# Reshaping a minibinder for ATP synthase subunit delta

The target is ATP synthase subunit delta from *Calditerrivibrio nitroreducens*.

Target sequence: MKDIVVSKRYASALYGSLVSLEEKNKVVEDFKGIKGSIENSSEMLKLIKSPIIKKSDKLKAIDAISNSLSLSKTVKDFLLLLVNKNRLSLFMSIYDSLIQLYNEDMGVTEAEVVLAVEVKDSILKEIEDTLSRVTGKKVTANPKINSAIIGGFVAKVKSSLYDASIKGQLDKLSEKMLEV

Starting binder: MTREQEQLLKMVLGVFFDENDDDYLESDGGLGLIFDFAKDIYPDQLEDVTREEFREFYRREFEEYKRRRR

The two are predicted to dock like this:
């Protein structure tokens, strides 16, 4: 709970300092790269999370990953701020907050899509496109699996304002999914 | 101050303004400690930023922050 509040403050401070769309896009790209490094390296995860790793060692690692990923100066400066404020362990929560700020700024809406079974990425893309067309906003689908639903899928977009008109189009897409 | 220096300091101040109460943030001591913190972390980037330039920028940003908060 406190981590979410602190993480939002840091994400807002970073995002609020950005002016151009180009800067915003680059910062988000850089954060995705760092997230990928954390997910693919136990050494990187330890660096982020460990309270016993010295600040000097964290700073050296930040310099190394900045070079390796060609991070923007803004992102490098932000990581230095996190280390010096002892907030590097919040990186993943800050990432989540930053993506939310970016999505709100770009008019992107998240939809929770509950599926009976996992589907191909191409089907998930079709669901996103259908929801975007109906809602008039760019929609990013967050899939969840619930085997208790009987075939197809159920989509919820924010307050579920589109049940009747969306259902018909989603039912057609659901029938297509069963053919795979 | 350059545009890049202002962007950097805006990011730093955004963190401090949310973390501290107004009495600290309005004090010369609080301002001075935040300036020293920023110069220590970013010595090359802020090399030519004077305390007077920083104070002017800081006060401007803090008034803007307070206005948005209301």

All structures and outcomes here were predicted rather than measured, and real binding may differ.

## Design 1: E6K/L25N/R70Q

The binder's E6 in helix 1, L25 in helix 2 and R70 at the C-terminus had no lasting contact with the target. Replacing all three improved the modelled interface, making this design the running best. The new residues also stayed clear of the target, and binder E19 lost its hydrogen bond to target Y10, so the contacts do not explain the gain.

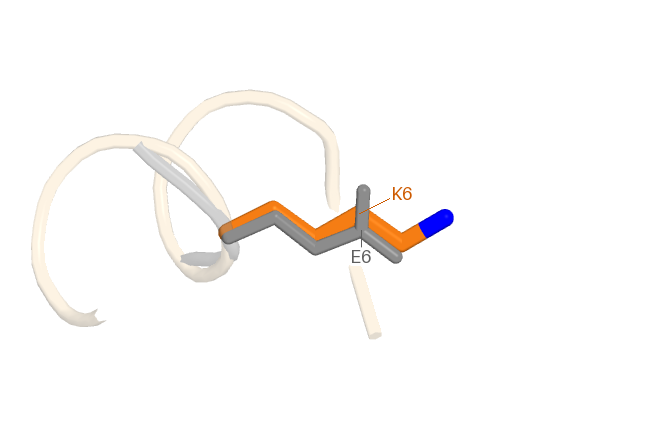
E6K, with no target residue close enough to draw; close-ups show old side chains in gray, new ones in orange and target residues in blue. These views use one predicted model apiece and draw its polar contacts as dashes; the text counts only contacts that most of the models share.

## Design 2: F37Q/Q45H

F37, in the binder's helix 3, rested against target L81, N84 and K85, while the loop residue Q45 hydrogen-bonded to target K73 and D77. Predicted affinity was lower than for the running best. Q37 only grazed K85, and H45 kept the bond to K73 but not to D77. Glutamine is probably a poor substitute for a flat, nonpolar ring beside a leucine, though the lost hydrogen bond may also have mattered.

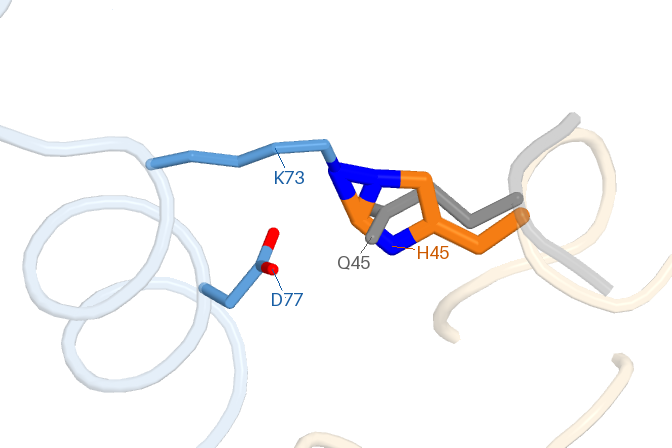
Q45H beside target K73 and D77.

## Design 3: F37L/I41L

Both replacements fell in binder helix 3, where F37 covered target L81, N84 and K85, and I41, a turn along, touched L81 and N84. The modelled interface deteriorated sharply. L41 added a contact with target L80, but L37 no longer engaged the target. Hydrophobic character alone may be insufficient at position 37, where leucine lacks the reach and broad face of phenylalanine.

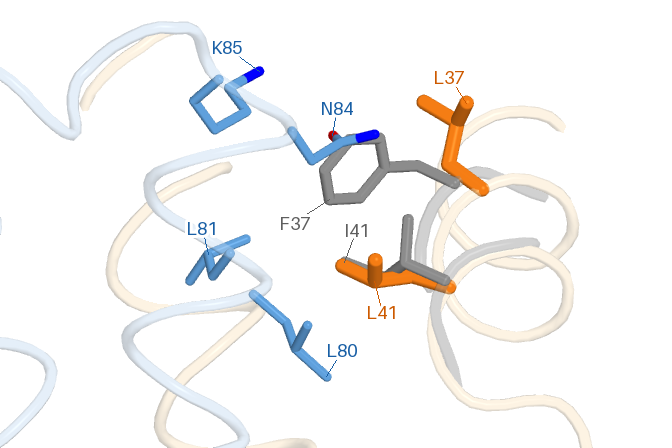
I41L and F37L with target L80, L81, N84 and K85.

## Design 4: V15Y/F37H

V15, in binder helix 1, sat against target Y10, and F37 lay over target L81, N84 and K85. This pair badly underperformed the running best in silico, and the binder could not be placed reliably. Tyrosine may be too large for the space valine filled, while histidine offers a smaller, more polar ring than phenylalanine. Either could have been responsible.

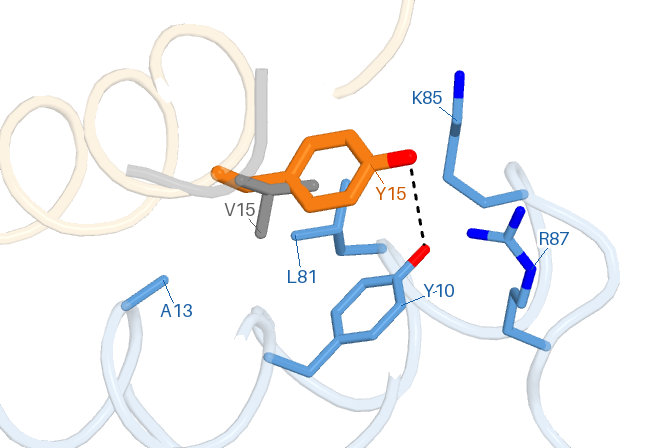
V15Y among target Y10, A13, L81, K85 and R87.

## Design 5: M11E/E19V/F37H

In binder helix 1, M11 nestled against target L14, D77 and F78, and E19 formed a salt bridge with target K85, which binder F37 also touched. Predicted affinity was much lower, with no dependable binding geometry. Glutamate at position 11 would bring a negative charge against nonpolar residues and the acidic D77. Valine cannot form a salt bridge, and histidine at 37 added another possible liability.

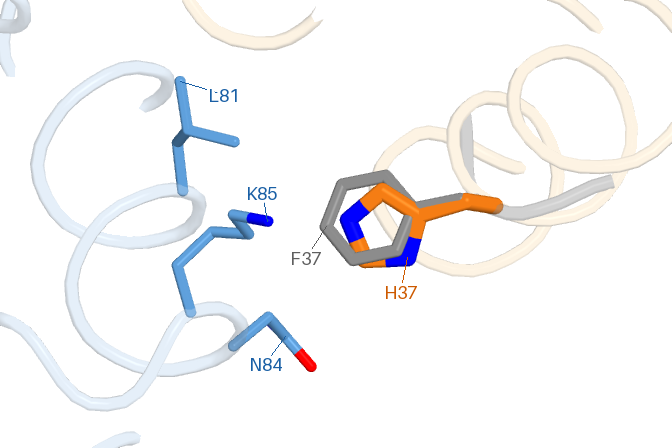
F37H, laid onto the earlier design's pose, near target L81, N84 and K85.

## Design 6: K10L/V12F/F37D

In helix 1, binder K10 brushed target G16 and S17, and binder V12 brushed target L81. F37 had its usual seat on L81, N84 and K85. The design fell far short of the running best in silico.

Each new residue did find a partner: L10 leaned on S17, F12 on L81, and D37 made a salt bridge with K85. However, binder F16 and E19 both lost their hold on K85. The new charge pair may have displaced existing interactions while giving up the ring's nonpolar cover.

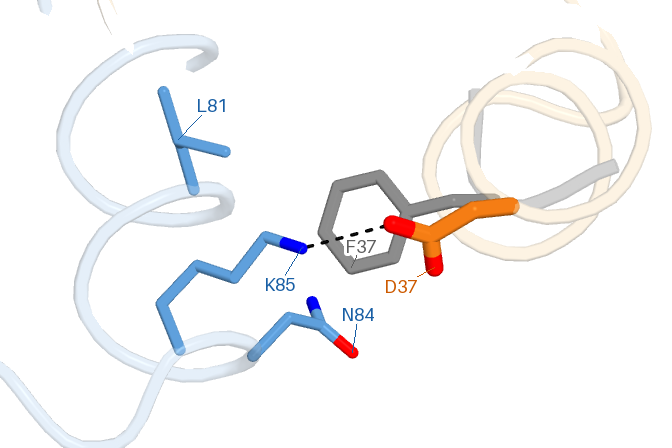
F37D facing target L81, N84 and K85.

## Design 7: R3K/M11Q/E19Q

Binder R3, early in helix 1, was away from the target, whereas M11 touched target L14, D77 and F78, and E19 paired with target K85. The modelled interface deteriorated severely, leaving the binder's position uncertain. Glutamine resembles both methionine and glutamate in size, but it is more polar than the first and lacks the charge of the second. That suggests shape alone is not enough at one or both sites.

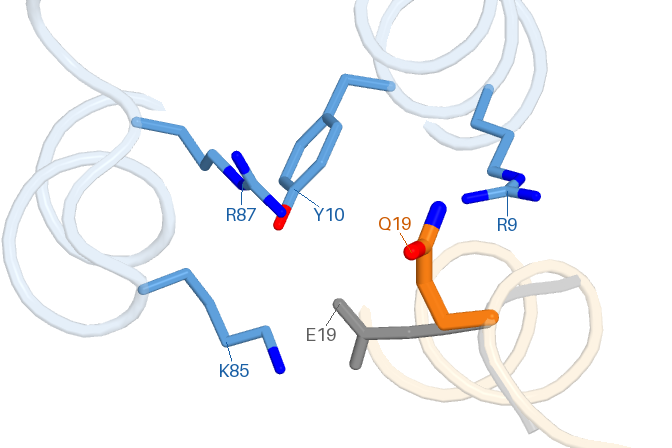
E19Q, laid onto the earlier design's pose, with target R9, Y10, K85 and R87.

## Design 8: Y24F/I41V

Y24, in binder helix 2, made no persistent target contact, and I41, in helix 3, touched target L81 and N84. The design outperformed the running best in silico and took its place, so both replacements were carried forward. F24 remained off the interface, and V41 touched only N84. Valine keeps isoleucine's branched, nonpolar character and may fit more comfortably, but no added contact explains the gain, and neither replacement was tested alone.

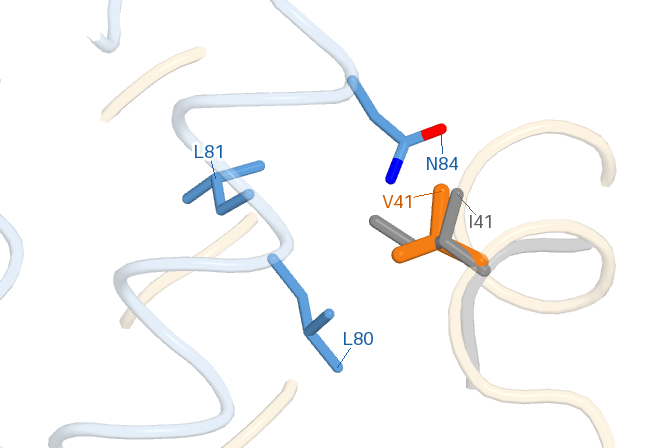
I41V next to target L80, L81 and N84.

## Design 9: E19L/Y42I

Binder E19 supplied the salt bridge to target K85. Y42, in the loop after helix 3, lay against target D77 and L80 and hydrogen-bonded to the backbone of D77. Predicted affinity was far lower than for the new running best, and no convincing complex emerged. Neither new side chain can form a salt bridge or hydrogen bond, so the pair probably removed polar anchors from separate parts of the site.

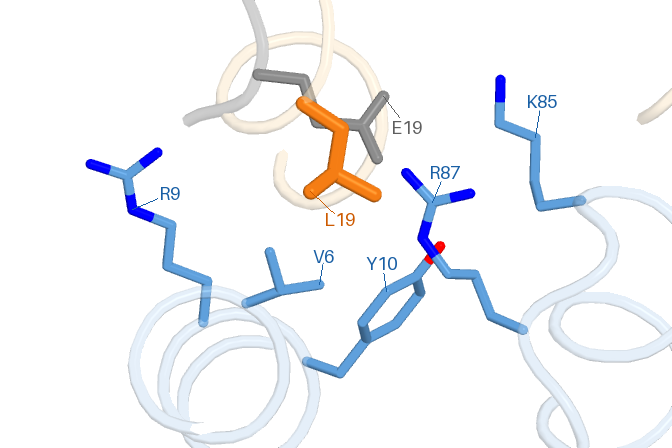
E19L with target V6, R9, Y10, K85 and R87.

## Design 10: D18S/Y65F

D18, in binder helix 1, rested against target R9, while Y65, in helix 4, lay outside the interface. The modelled interface deteriorated markedly. S18 made only glancing contact with R9, F65 stayed away from the target, and binder F16 lost contact with target K85. Aspartate's negative charge may suit the neighbouring arginine even without a steady salt bridge, although an indirect effect of Y65F is also possible.

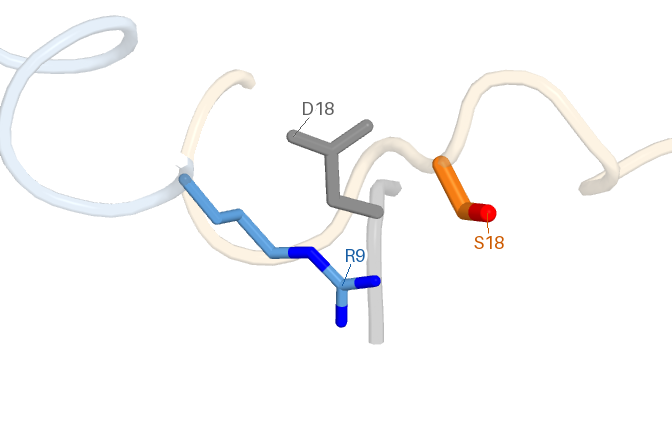
D18S beside target R9.

## Design 11: G14A/D18S/F57Y

Binder G14, in helix 1, skimmed target A13, D18 lay against target R9, and F57, in helix 4, was off the interface. In silico, the combination underperformed by a wide margin.

Yet the contacts looked richer. A14 settled against A13, S18 touched R9 and made a backbone hydrogen bond with it, binder V15 reached target L81, and binder E19 gained contact with target Y10 and a salt bridge to R87. Y57 remained apart from the target. These additions do not explain the result, though the missing charge at position 18 is again a candidate.

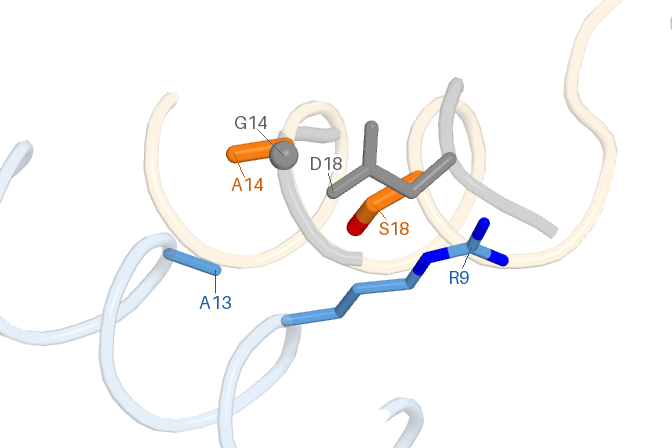
D18S and G14A with target R9 and A13.

## Design 12: D18W/V41T

Binder D18 sat against target R9, and V41 against target N84. With both replaced, predicted affinity was substantially lower. W18 failed to hold on to the target. T41 touched L80 and hydrogen-bonded to N84, while binder M11 and V15 both reached target L81. Losing the acid beside R9 may have outweighed these gains, or threonine's hydroxyl may be less suitable than valine's methyl near the target's leucines.

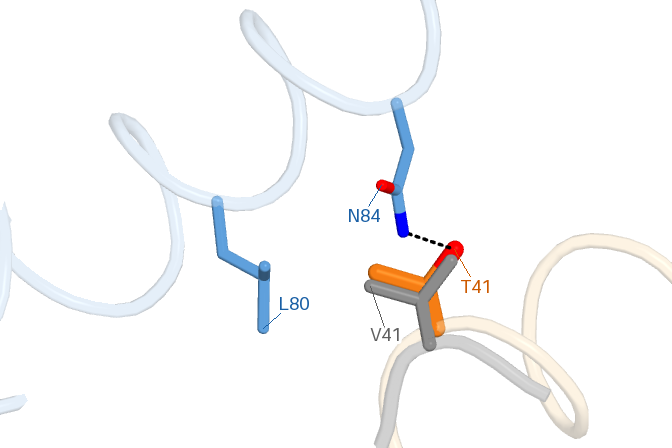
V41T alongside target L80 and N84.

## Design 13: G14A/D44E/R60E

Of these binder residues, only G14 met the target, lightly, at A13. D44 lay in a loop and R60 in helix 4. The design underperformed the running best in silico. A14 pressed against A13, as in design 11, and neither glutamate engaged the target. The added methyl might hold the helices slightly apart, but the charge reversal at position 60 could also have contributed.

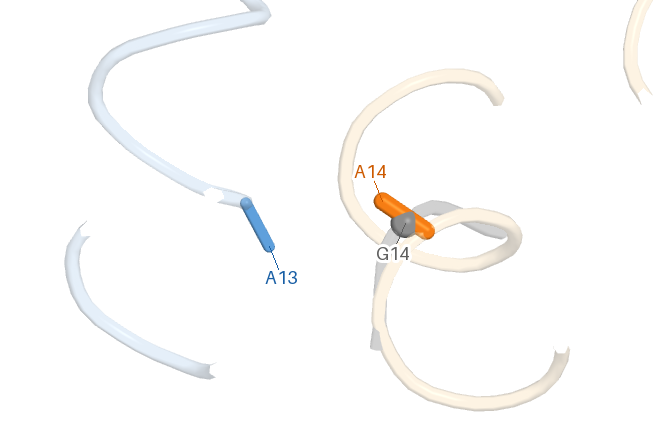
G14A opposite target A13.

## Design 14: M11T/G14Y/E19W

All three sites lay along binder helix 1: M11 against target L14, D77 and F78, G14 close to target A13, and E19 paired with target K85. The modelled interface deteriorated drastically, and the model found no trustworthy arrangement. Threonine is shorter and more polar than methionine, tyrosine needs far more room than glycine, and tryptophan carries no charge. Any of these could have unseated the helix.

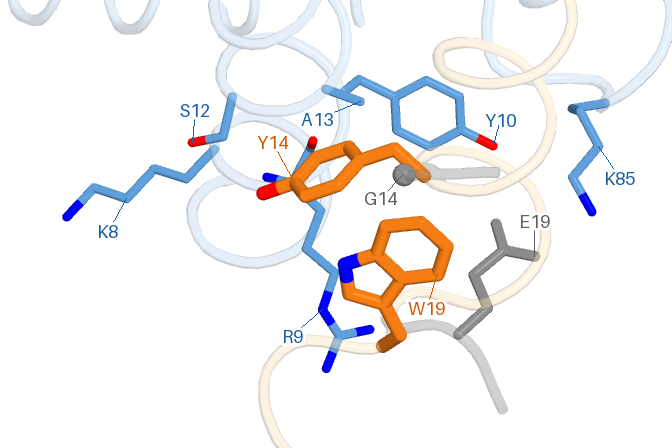
E19W and G14Y, laid onto the earlier design's pose, with target K8, R9, Y10, S12, A13 and K85.

## Design 15: M11Y/D18T

Binder M11 fitted against target L14, D77 and F78, and D18 against target R9. Much lower predicted affinity followed, with the binding mode unresolved. A rigid tyrosine ring may not fit where flexible methionine did, and threonine again removed the acid beside R9. Charged, polar and aromatic replacements of M11 had all accompanied large declines, though always alongside other changes.

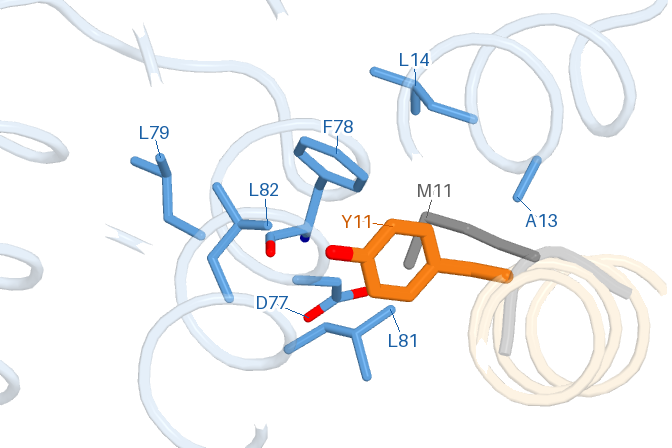
M11Y, laid onto the earlier design's pose, among target A13, L14, D77, F78, L79, L81 and L82.

## Design 16: V15Y/V41H

The binder's V15 touched target Y10, and its V41 touched target N84. Exchanging both for rings produced a design that heavily underperformed in silico and had no well-defined position on the target. This echoed design 4, which also carried V15Y, but here F37 was intact. Crowding at position 15 would fit both results, although histidine at 41 could be disruptive too.

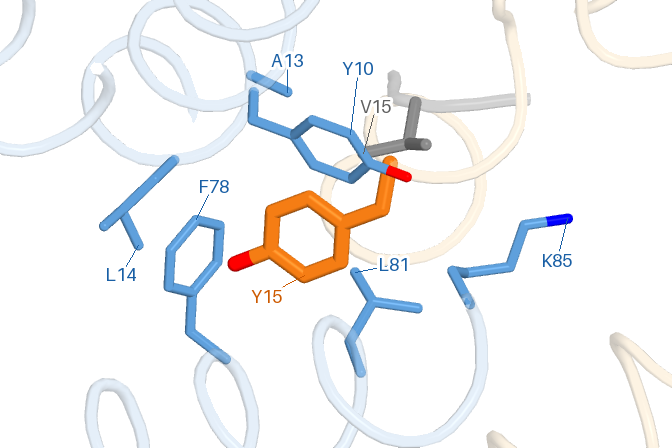
V15Y surrounded by target Y10, A13, L14, F78, L81 and K85.

## Design 17: L13M/Q45S/E56A

Binder L13 in helix 1 and E56 in helix 4 were off the interface, while Q45 hydrogen-bonded to target K73 and D77. Predicted affinity was essentially unchanged, and the running best was retained. S45 kept only the bond to K73, M13 and A56 stayed clear of the target, and binder M11 gained contact with target L81. The bond from position 45 to D77 therefore looks dispensable, which points toward F37Q as the likelier cost in design 2.

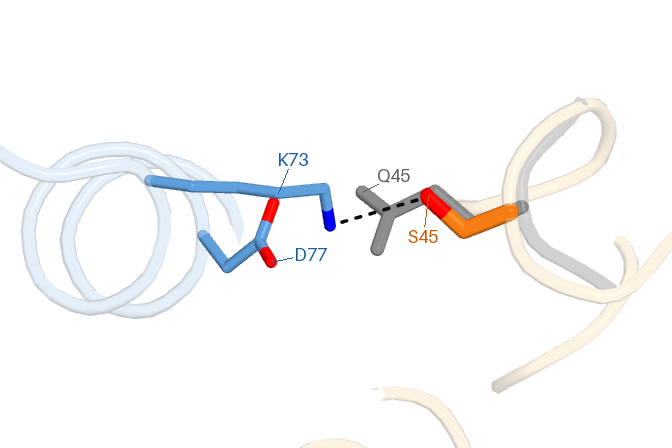
Q45S near target K73 and D77.

## What the predictions favor

Design 8 was the best overall, carrying E6K/Y24F/L25N/I41V/R70Q. It outperformed the starting binder in silico and had a confidently modelled interface.

Final binder: MTREQKQLLKMVLGVFFDENDDDFNESDGGLGLIFDFAKDVYPDQLEDVTREEFREFYRREFEEYKRRRQ

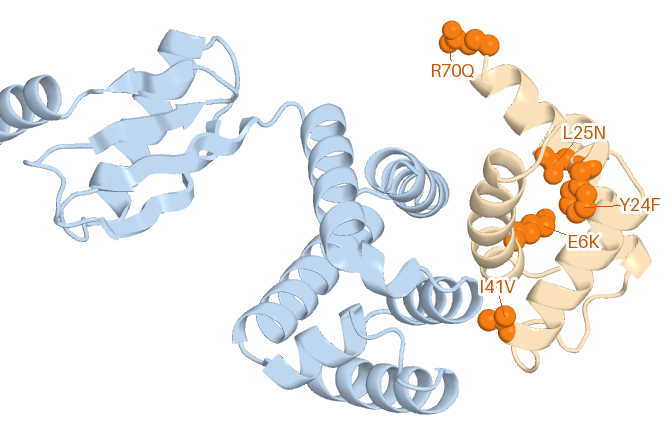
The final complex, with the target in pale blue, the binder in pale orange and side chains that differ from the start as orange spheres.

Because every design combined replacements, preferences at individual positions remain inferences. The predictions favor a nonpolar core: flexible methionine at binder position 11 against target L14 and F78, compact valine at 15 against target Y10, phenylalanine at 37 over target L81, N84 and K85, and a small branched side chain at 41 beside N84. Glycine at 14 appears to suit the close approach to target A13.

Around that core, they favor acidic residues at binder positions 18 and 19, facing target R9 and K85, and tyrosine at 42 to cover target L80 and bond to the backbone of D77. Position 45 seems more forgiving, with glutamine or serine able to reach target K73. Binder Q7, L8 and F16, which met target S17, D77 and K85 respectively, were never varied.

The changes to avoid, on this computed evidence, are bulky rings at binder positions 11, 14 and 15, polar residues at 11, smaller or polar residues at 37, and neutral ones at 18 and 19. Extra contacts alone were a poor guide, since several designs gained them while their predicted affinity fell.